Designing a minibinder against a DUF3343 protein from Megasphaera

The surface this binder covers is a patch of helix, strand and loop on a DUF3343 domain-containing protein from Megasphaera. The binder, 91 residues long, lays its first and third helices across it. All structures here are computed, and so is every verdict on whether binding rises, falls or holds.

Target sequence: MTERYGLILFPETREAMTAEKEGRAHGLSVRIVPTPGKLVASCGFSLRYDLTGEDELYQFLQHLSVRTDGWYHASRQGLRTDYERWK

Starting binder: SEEEDEEIIELMEKIVKEARKIMRKLKKLGSVTEKAEELYRKLQEMKRIVENGDVSPEEKEEIVDKMMKYLYKLFDILEKVEKEEEEEESQ

Modelled complex:
């Protein structure tokens, strides 16, 4: 079975931590995860989120002026995960 | 699951690594406080507890969440110190 979720990369650790803290306080389903090695990133922390809330999370982080370094859709099947950039 | 456990361990390693970077920056600025040292020691202890103990999945998640909060506090300390440095230089 394929698992699908969203992943946000950040330019700095502070941005990722702010996004998690404020997103959870706002009731959004998000958590910090290690940045996948396959992705070129400035920061080792990424934010995993539920795709059903994607538009709400996107608008929320924009209103907070949280800087991001890419939004991805992940598809995981077993030990393989493929990433496709959404924004 | 085994994959979730590996992710949690990797995340804890990255948290401690970031905390160490903050402690080095505070040391260079002459601003290592008792609070910052306490936060750093607690981060290392929490990592060891998960690595060495029989910790339930729920406990692992709780520990990682607490570690993230402590790292946030260290960043807050560093930010305040850096802001004070900038204000002094603008004189």
């Amino acid at each position: 079975m394929t698992e699908r979720y969203g992943l946000i990369l950040f330019p700095e650790t502070r941005e990722a931590m702010t996004a998690e803290k404020e997103g959870r306080a706002h009731g959004l389903s998000v958590r910090i995860v290690p940045t996948p090695g396959k992705l070129v990133a400035s920061c080792g922390f990424s934010l995993r989120y539920d795709l059903t809330g994607e538009d709400e999370l996107y608008q929320f982080l924009q209103h907070l002026s949280v800087r991001t370094d890419g939004w991805y859709h992940a598809s995981r099947q077993g030990l393989r995960t493929d990433y496709e950039r959404w924004k | 699951s085994e994959e979730e456990d590996e992710e949690i361990i990797e995340l804890m390693e990255k948290i401690v690594k970031e905390a160490r970077k903050i402690m080095r920056k505070l040391k260079k600025l002459g601003s290592v406080t008792e609070k910052a040292e306490e936060l750093y020691r607690k981060l290392q202890e929490m990592k060891r507890i998960v690595e060495n103990g029989d910790v339930s999945p729920e406990e692992k998640e709780e520990i990682v969440d607490k570690m993230m909060k402590y790292l946030y506090k260290l960043f807050d300390i560093l930010e305040k110190v850096e802001k004070e440095e900038e204000e002094e230089e603008s004189q």

At the start, the binder's first helix covers target I32, V33, P34 and F45, while its third runs along target T13, R14, M17 and K21. Each variant is compared with its parent, the best design so far.

Would F75V with E79H disrupt binding to the target? Prediction: no, it enhances binding. In the third helix, the smaller valine gives up target T13 but stays against R14 and M17. Histidine hydrogen-bonds to target R14, which the glutamate only grazed, and binder Y72 gains a hydrogen bond to target E20. Either mutation could be responsible, and both pass into the new parent.

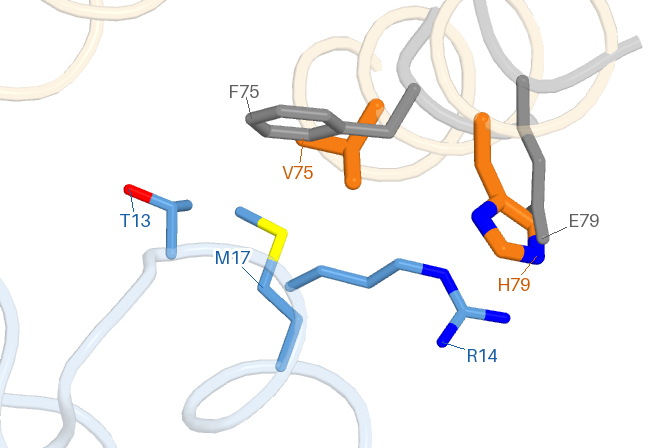
F75V and E79H beside target T13, R14 and M17, with old side chains in gray, new ones in orange and target residues in blue. Only one of the repeated predictions is pictured each time, with dashes for its possible hydrogen bonds; the discussion ignores those that don't recur across predictions.

Relative to the parent, would E18A with L71H raise or lower binding? Prediction: lower it sharply. The variant cannot be placed reliably on the target. In the parent, binder E18 hydrogen-bonds to target T13 and rests on F45, while binder L71 meets target M17 and F45. Alanine cannot make that bond, and histidine is polar for such an oily site, so either could be at fault.

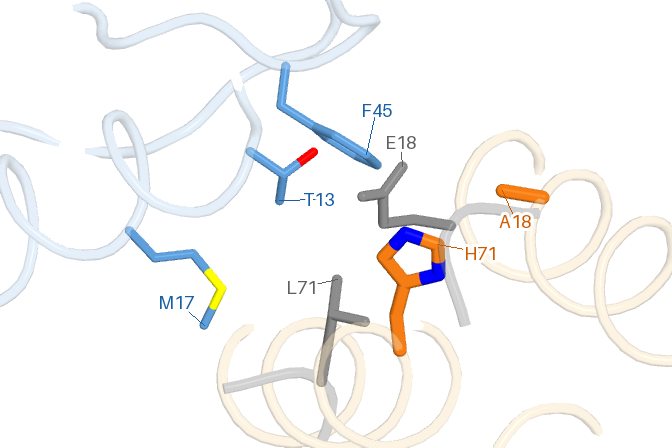
E18A and L71H with target T13, M17 and F45.

Does M68D weaken or strengthen the association? Prediction: it weakens it greatly, leaving no dependable pose. The methionine, in the third helix, lies against target I32. Aspartate probably holds its charge too close to this hydrophobic spot, with little nonpolar chain to cover it.

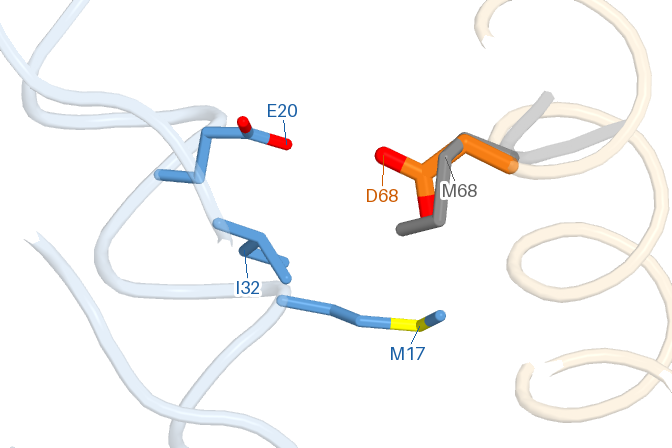
M68D laid onto the parent's pose, near target M17, E20 and I32.

What's the likely effect of Y72L? Prediction: a loss in binding. The tyrosine lies along target M17 and K21, hydrogen-bonding to E20 and the backbone of M17. Leucine touches target R14 and M17 instead, and the pose shifts. Binder D76 gains a salt bridge to target R14, but binder E18 loses T13. A broad ring may help keep the binder seated.

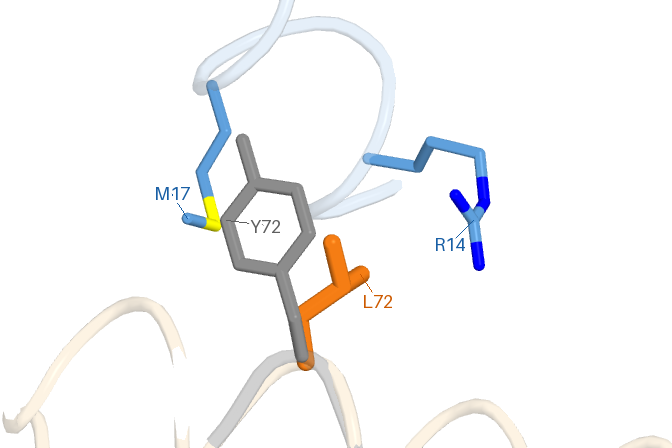
Y72L near target R14 and M17, with the old binder laid onto the new pose.

Would E7M with E18D disrupt binding? Prediction: yes, severely. Methionine at binder position 7 covers target V33 and P34 but forfeits the salt bridge to R31. Aspartate at 18 keeps the hydrogen bond to target T13, though with less close contact, and binder Y72 loses its bond to target E20. The two first-helix changes cannot be weighed separately.

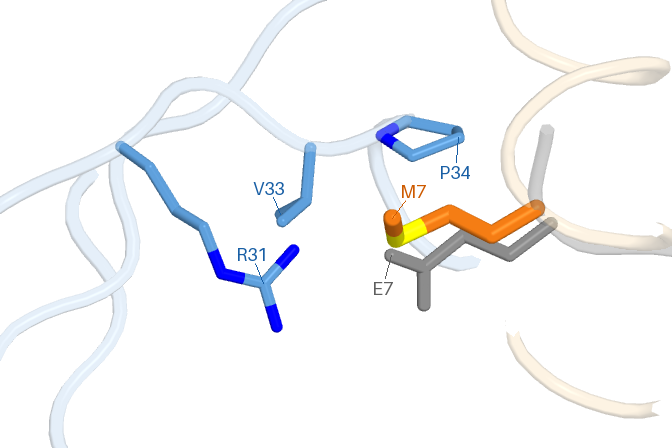
E7M with target R31, V33 and P34.

Would I8L with D76N be expected to raise or lower binding? Prediction: raise it, most likely. Binder position 8 has no lasting hold on the target either way. At 76, asparagine hydrogen-bonds to target R14, where aspartate had no stable partner. Binder M68 also reaches target F45, and Y72 trades its bond to target E20 for one to T18, while K14 and V75 shed some contact. The gain may come from this resettling, and both mutations are carried forward.

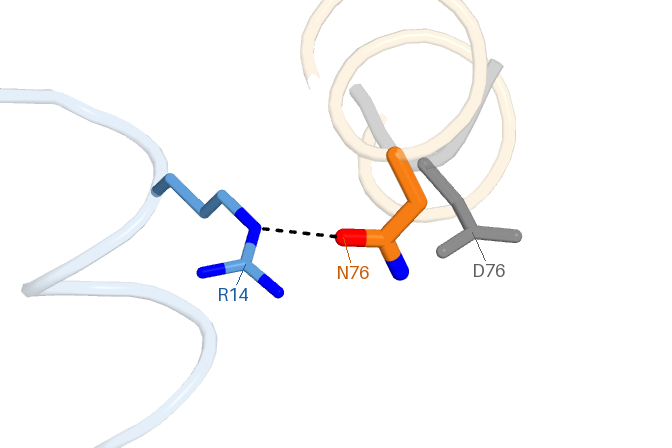
D76N beside target R14.

Does E3Q with E18D weaken or strengthen the association? Prediction: it weakens it greatly. Binder position 3 only skims target R76 and L79, before and after. Aspartate at 18 again keeps its hydrogen bond but fits less closely against target T13. Its recurrence suggests that glutamate's extra length matters, although the contact changes seem small for so large a loss.

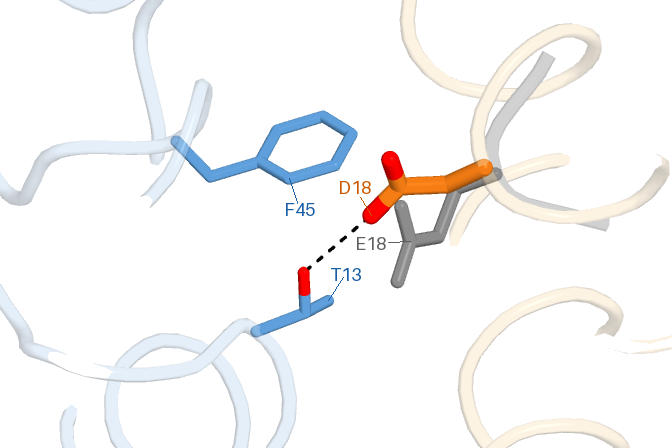
E18D with target T13 and F45.

What's the likely effect of E7S with E10A? Prediction: a large loss in binding. Serine gives up binder E7's salt bridge to target R31 and its contact with V33 and P34, and alanine at 10 hardly reaches P34. Binder M68 also slips off target F45. Short side chains apparently leave this stretch of the target uncovered.

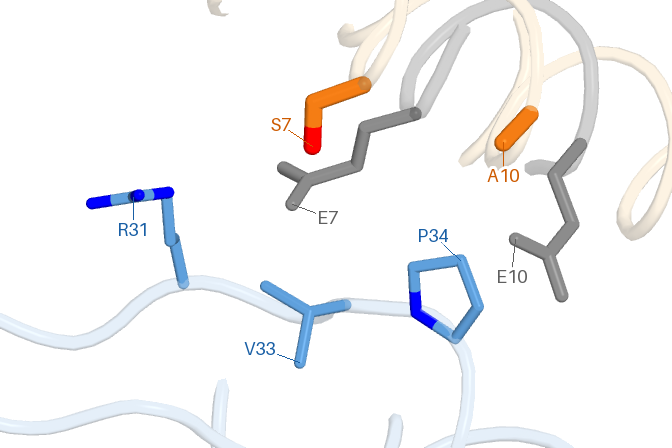
E7S and E10A facing target R31, V33 and P34.

Would M68L with H79E disrupt binding? Prediction: no, binding looks undisturbed. Leucine keeps target M17 and I32 but misses F45. Glutamate forms a salt bridge with target R14, while binder N76 loses its hydrogen bond to that arginine. Gains and losses may cancel, and the parent stays.

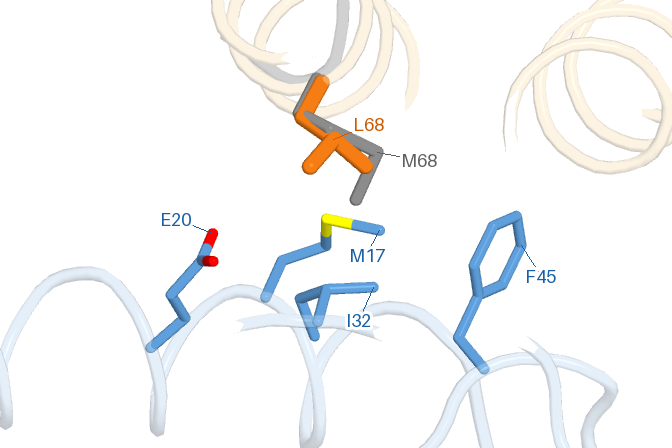
M68L among target M17, E20, I32 and F45.

Relative to the parent, would Y72F raise or lower binding? Prediction: neither, most likely. Without the hydroxyl, the binder loses its hydrogen bond and contact with target T18, yet the ring still lies on M17 and K21. Set beside Y72L, this suggests the ring matters more than the hydroxyl.

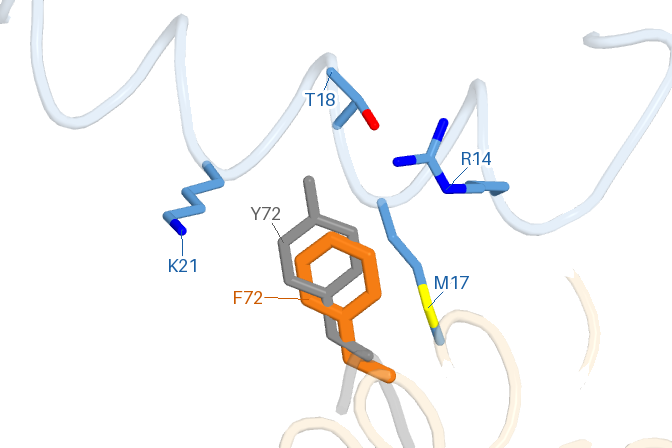
Y72F with target R14, M17, T18 and K21.

Does Y72W with V75L weaken or strengthen the association? Prediction: it does neither. Tryptophan leaves target T18 and K21 for R14 while keeping M17, and leucine moves from target R14 to T13. This part of the third helix seems to accept more than one arrangement of bulky side chains.

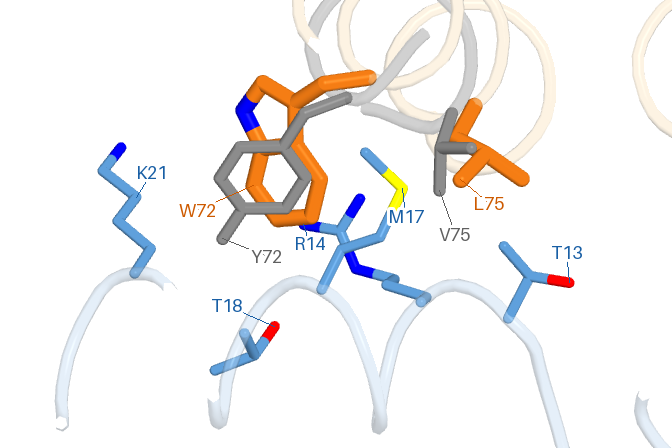
Y72W and V75L with target T13, R14, M17, T18 and K21.

What's the likely effect of M68F with H79W? Prediction: no real change in binding. Phenylalanine meets target M17, I32 and F45 just as methionine does, and tryptophan replaces histidine against target R14. The larger rings fit but find no new partners.

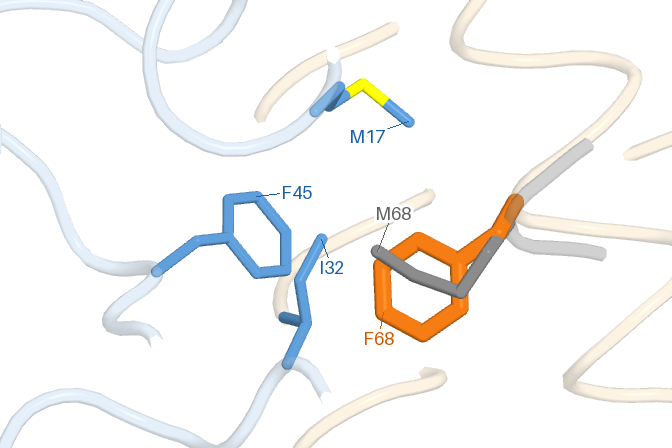
M68F against target M17, I32 and F45.

Would M68K with N76Y disrupt binding? Prediction: no, it stays about the same. Lysine keeps target M17 and I32 and forms a salt bridge with E20, though it leaves F45 and nears the like-charged R24. Tyrosine drops the hydrogen bond to target R14, and binder Y72 loses its own to T18. Unlike aspartate at 68, lysine can presumably cover the hydrophobic spot while carrying its charge clear.

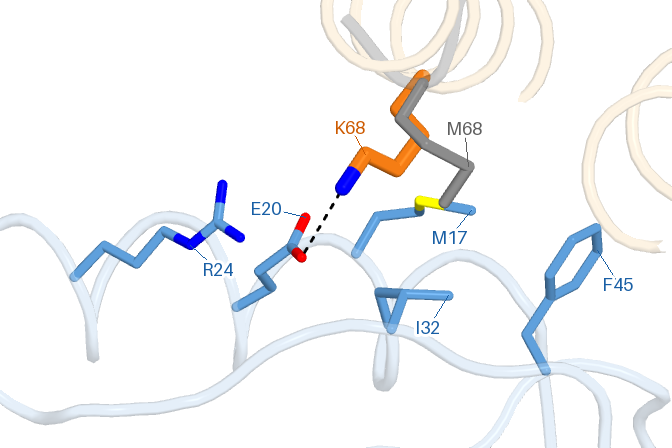
M68K among target M17, E20, R24, I32 and F45.

Would L11G with K14Y be expected to raise or lower binding? Prediction: lower it steeply, and no trustworthy pose emerges. In the parent, both binder residues press against target P34 and F45. Glycine removes a hydrophobic side chain and tends to loosen helices, while tyrosine may crowd the site. Either could explain the result.

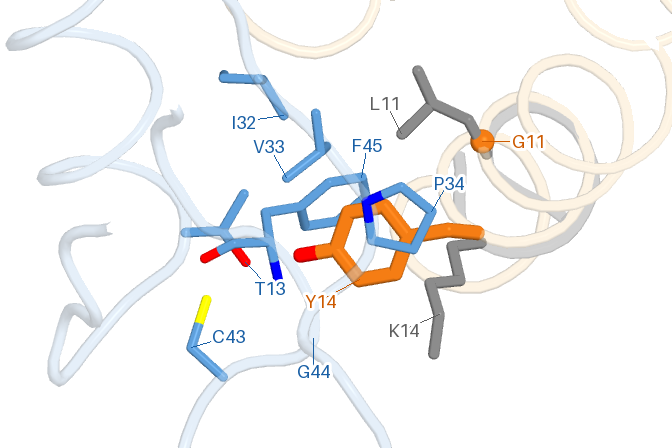
L11G and K14Y laid onto the parent's pose, near target I32, V33, P34 and F45.

Does E18K with V75I weaken or strengthen the association? Prediction: it weakens it greatly, with no reliable placement on the target. Isoleucine is a modest change beside target R14, at a position where leucine was accepted. Lysine is the likelier cause, since it reverses the charge and cannot accept a hydrogen bond from target T13.

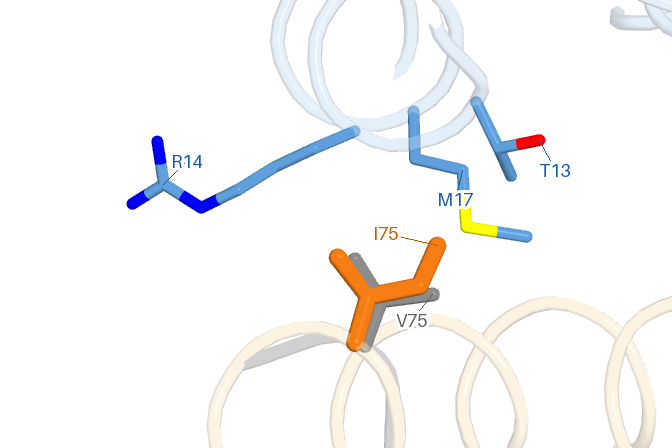
V75I laid onto the parent's pose, near target T13, R14 and M17.

What's the likely effect of L71F with Y72R? Prediction: a loss in binding. Arginine keeps target M17 and K21, exchanging the hydrogen bond to T18 for a salt bridge to E20. Phenylalanine extends to target T13, while binder E18 loses its hold there and M68 leaves target F45. The ring may be displacing the glutamate.

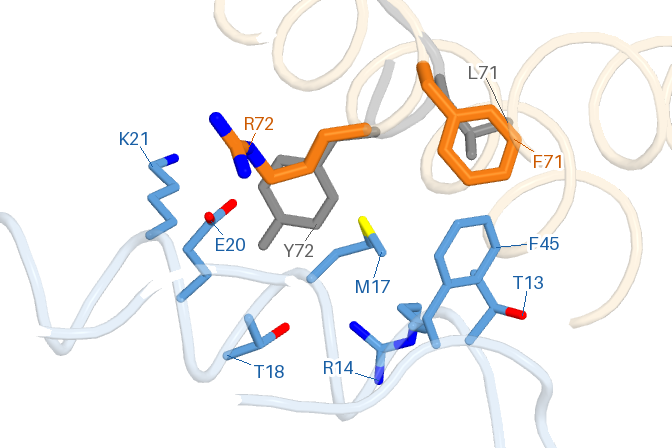
L71F and Y72R with target T13, M17, T18, E20, K21 and F45.

Would L71F with N76T disrupt binding? Prediction: yes, severely. Threonine loses the hydrogen bond to target R14. Phenylalanine again reaches target T13, and again binder E18 and M68 lose the same contacts. The repeat points toward crowding at position 71, especially as N76Y gave up the R14 bond in a variant with little predicted change.

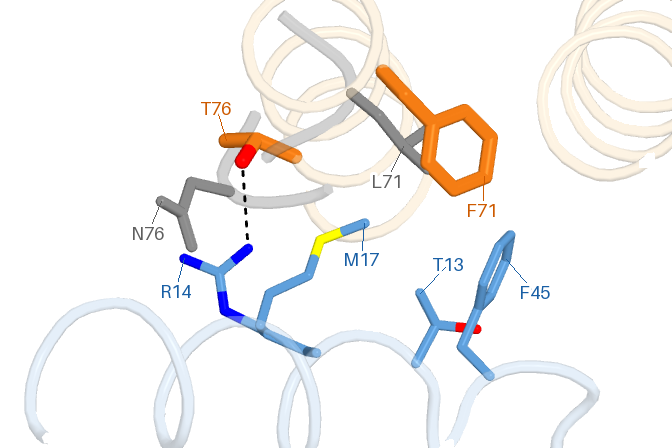
L71F and N76T with target T13, R14, M17 and F45.

Relative to the parent, would I15A raise or lower binding? Prediction: raise it, most likely. The isoleucine, in the first helix, leans on target F45, which alanine scarcely reaches, so the contacts do not explain the gain. Alanine may favor the helix or give its neighbors room. The mutation is kept.

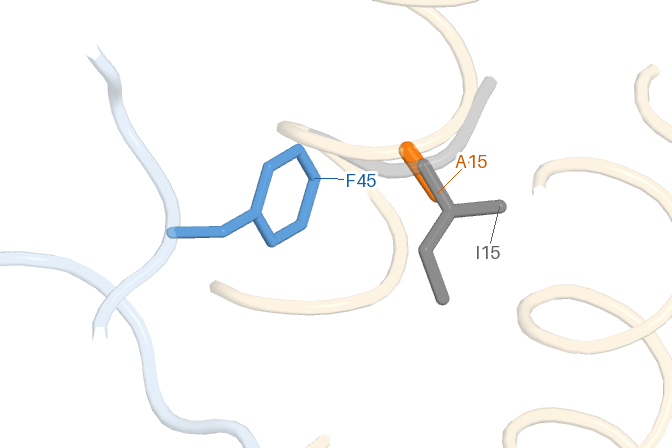
I15A beside target F45.

This last variant is the best overall. It carries I8L, I15A, F75V, D76N and E79H, has a confidently modelled interface, and is predicted to bind far better than the starting design.

Final binder: SEEEDEELIELMEKAVKEARKIMRKLKKLGSVTEKAEELYRKLQEMKRIVENGDVSPEEKEEIVDKMMKYLYKLVNILHKVEKEEEEEESQ

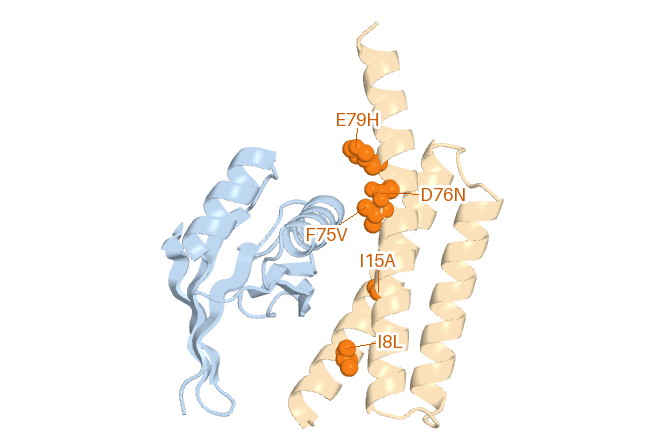
The final complex, with the target in pale blue, the binder in pale orange and side chains that differ from the start as orange spheres.

What does this target want? The predictions favor a hydrophobic center over target M17, I32, P34 and F45, built from binder L11, M68 and L71, with K14 alongside. Position 68 accepts methionine, leucine, phenylalanine or lysine. Position 72 does best with an aromatic ring on target M17, and position 15 with alanine rather than isoleucine.

Around that center, they favor glutamate at binder position 18 for target T13, and glutamates at 7 and 10 for target R31 and P34, though these were only changed alongside other mutations. In the final model, binder E3 also pairs with target R76. Binder V75, N76 and H79 gather around target R14, but these positions tolerate alternatives.

The predictions argue against aspartate at 68 and leucine at 72. From paired mutations, they also caution against replacing E18, putting histidine or phenylalanine at 71, shortening both 7 and 10, or combining glycine at 11 with tyrosine at 14.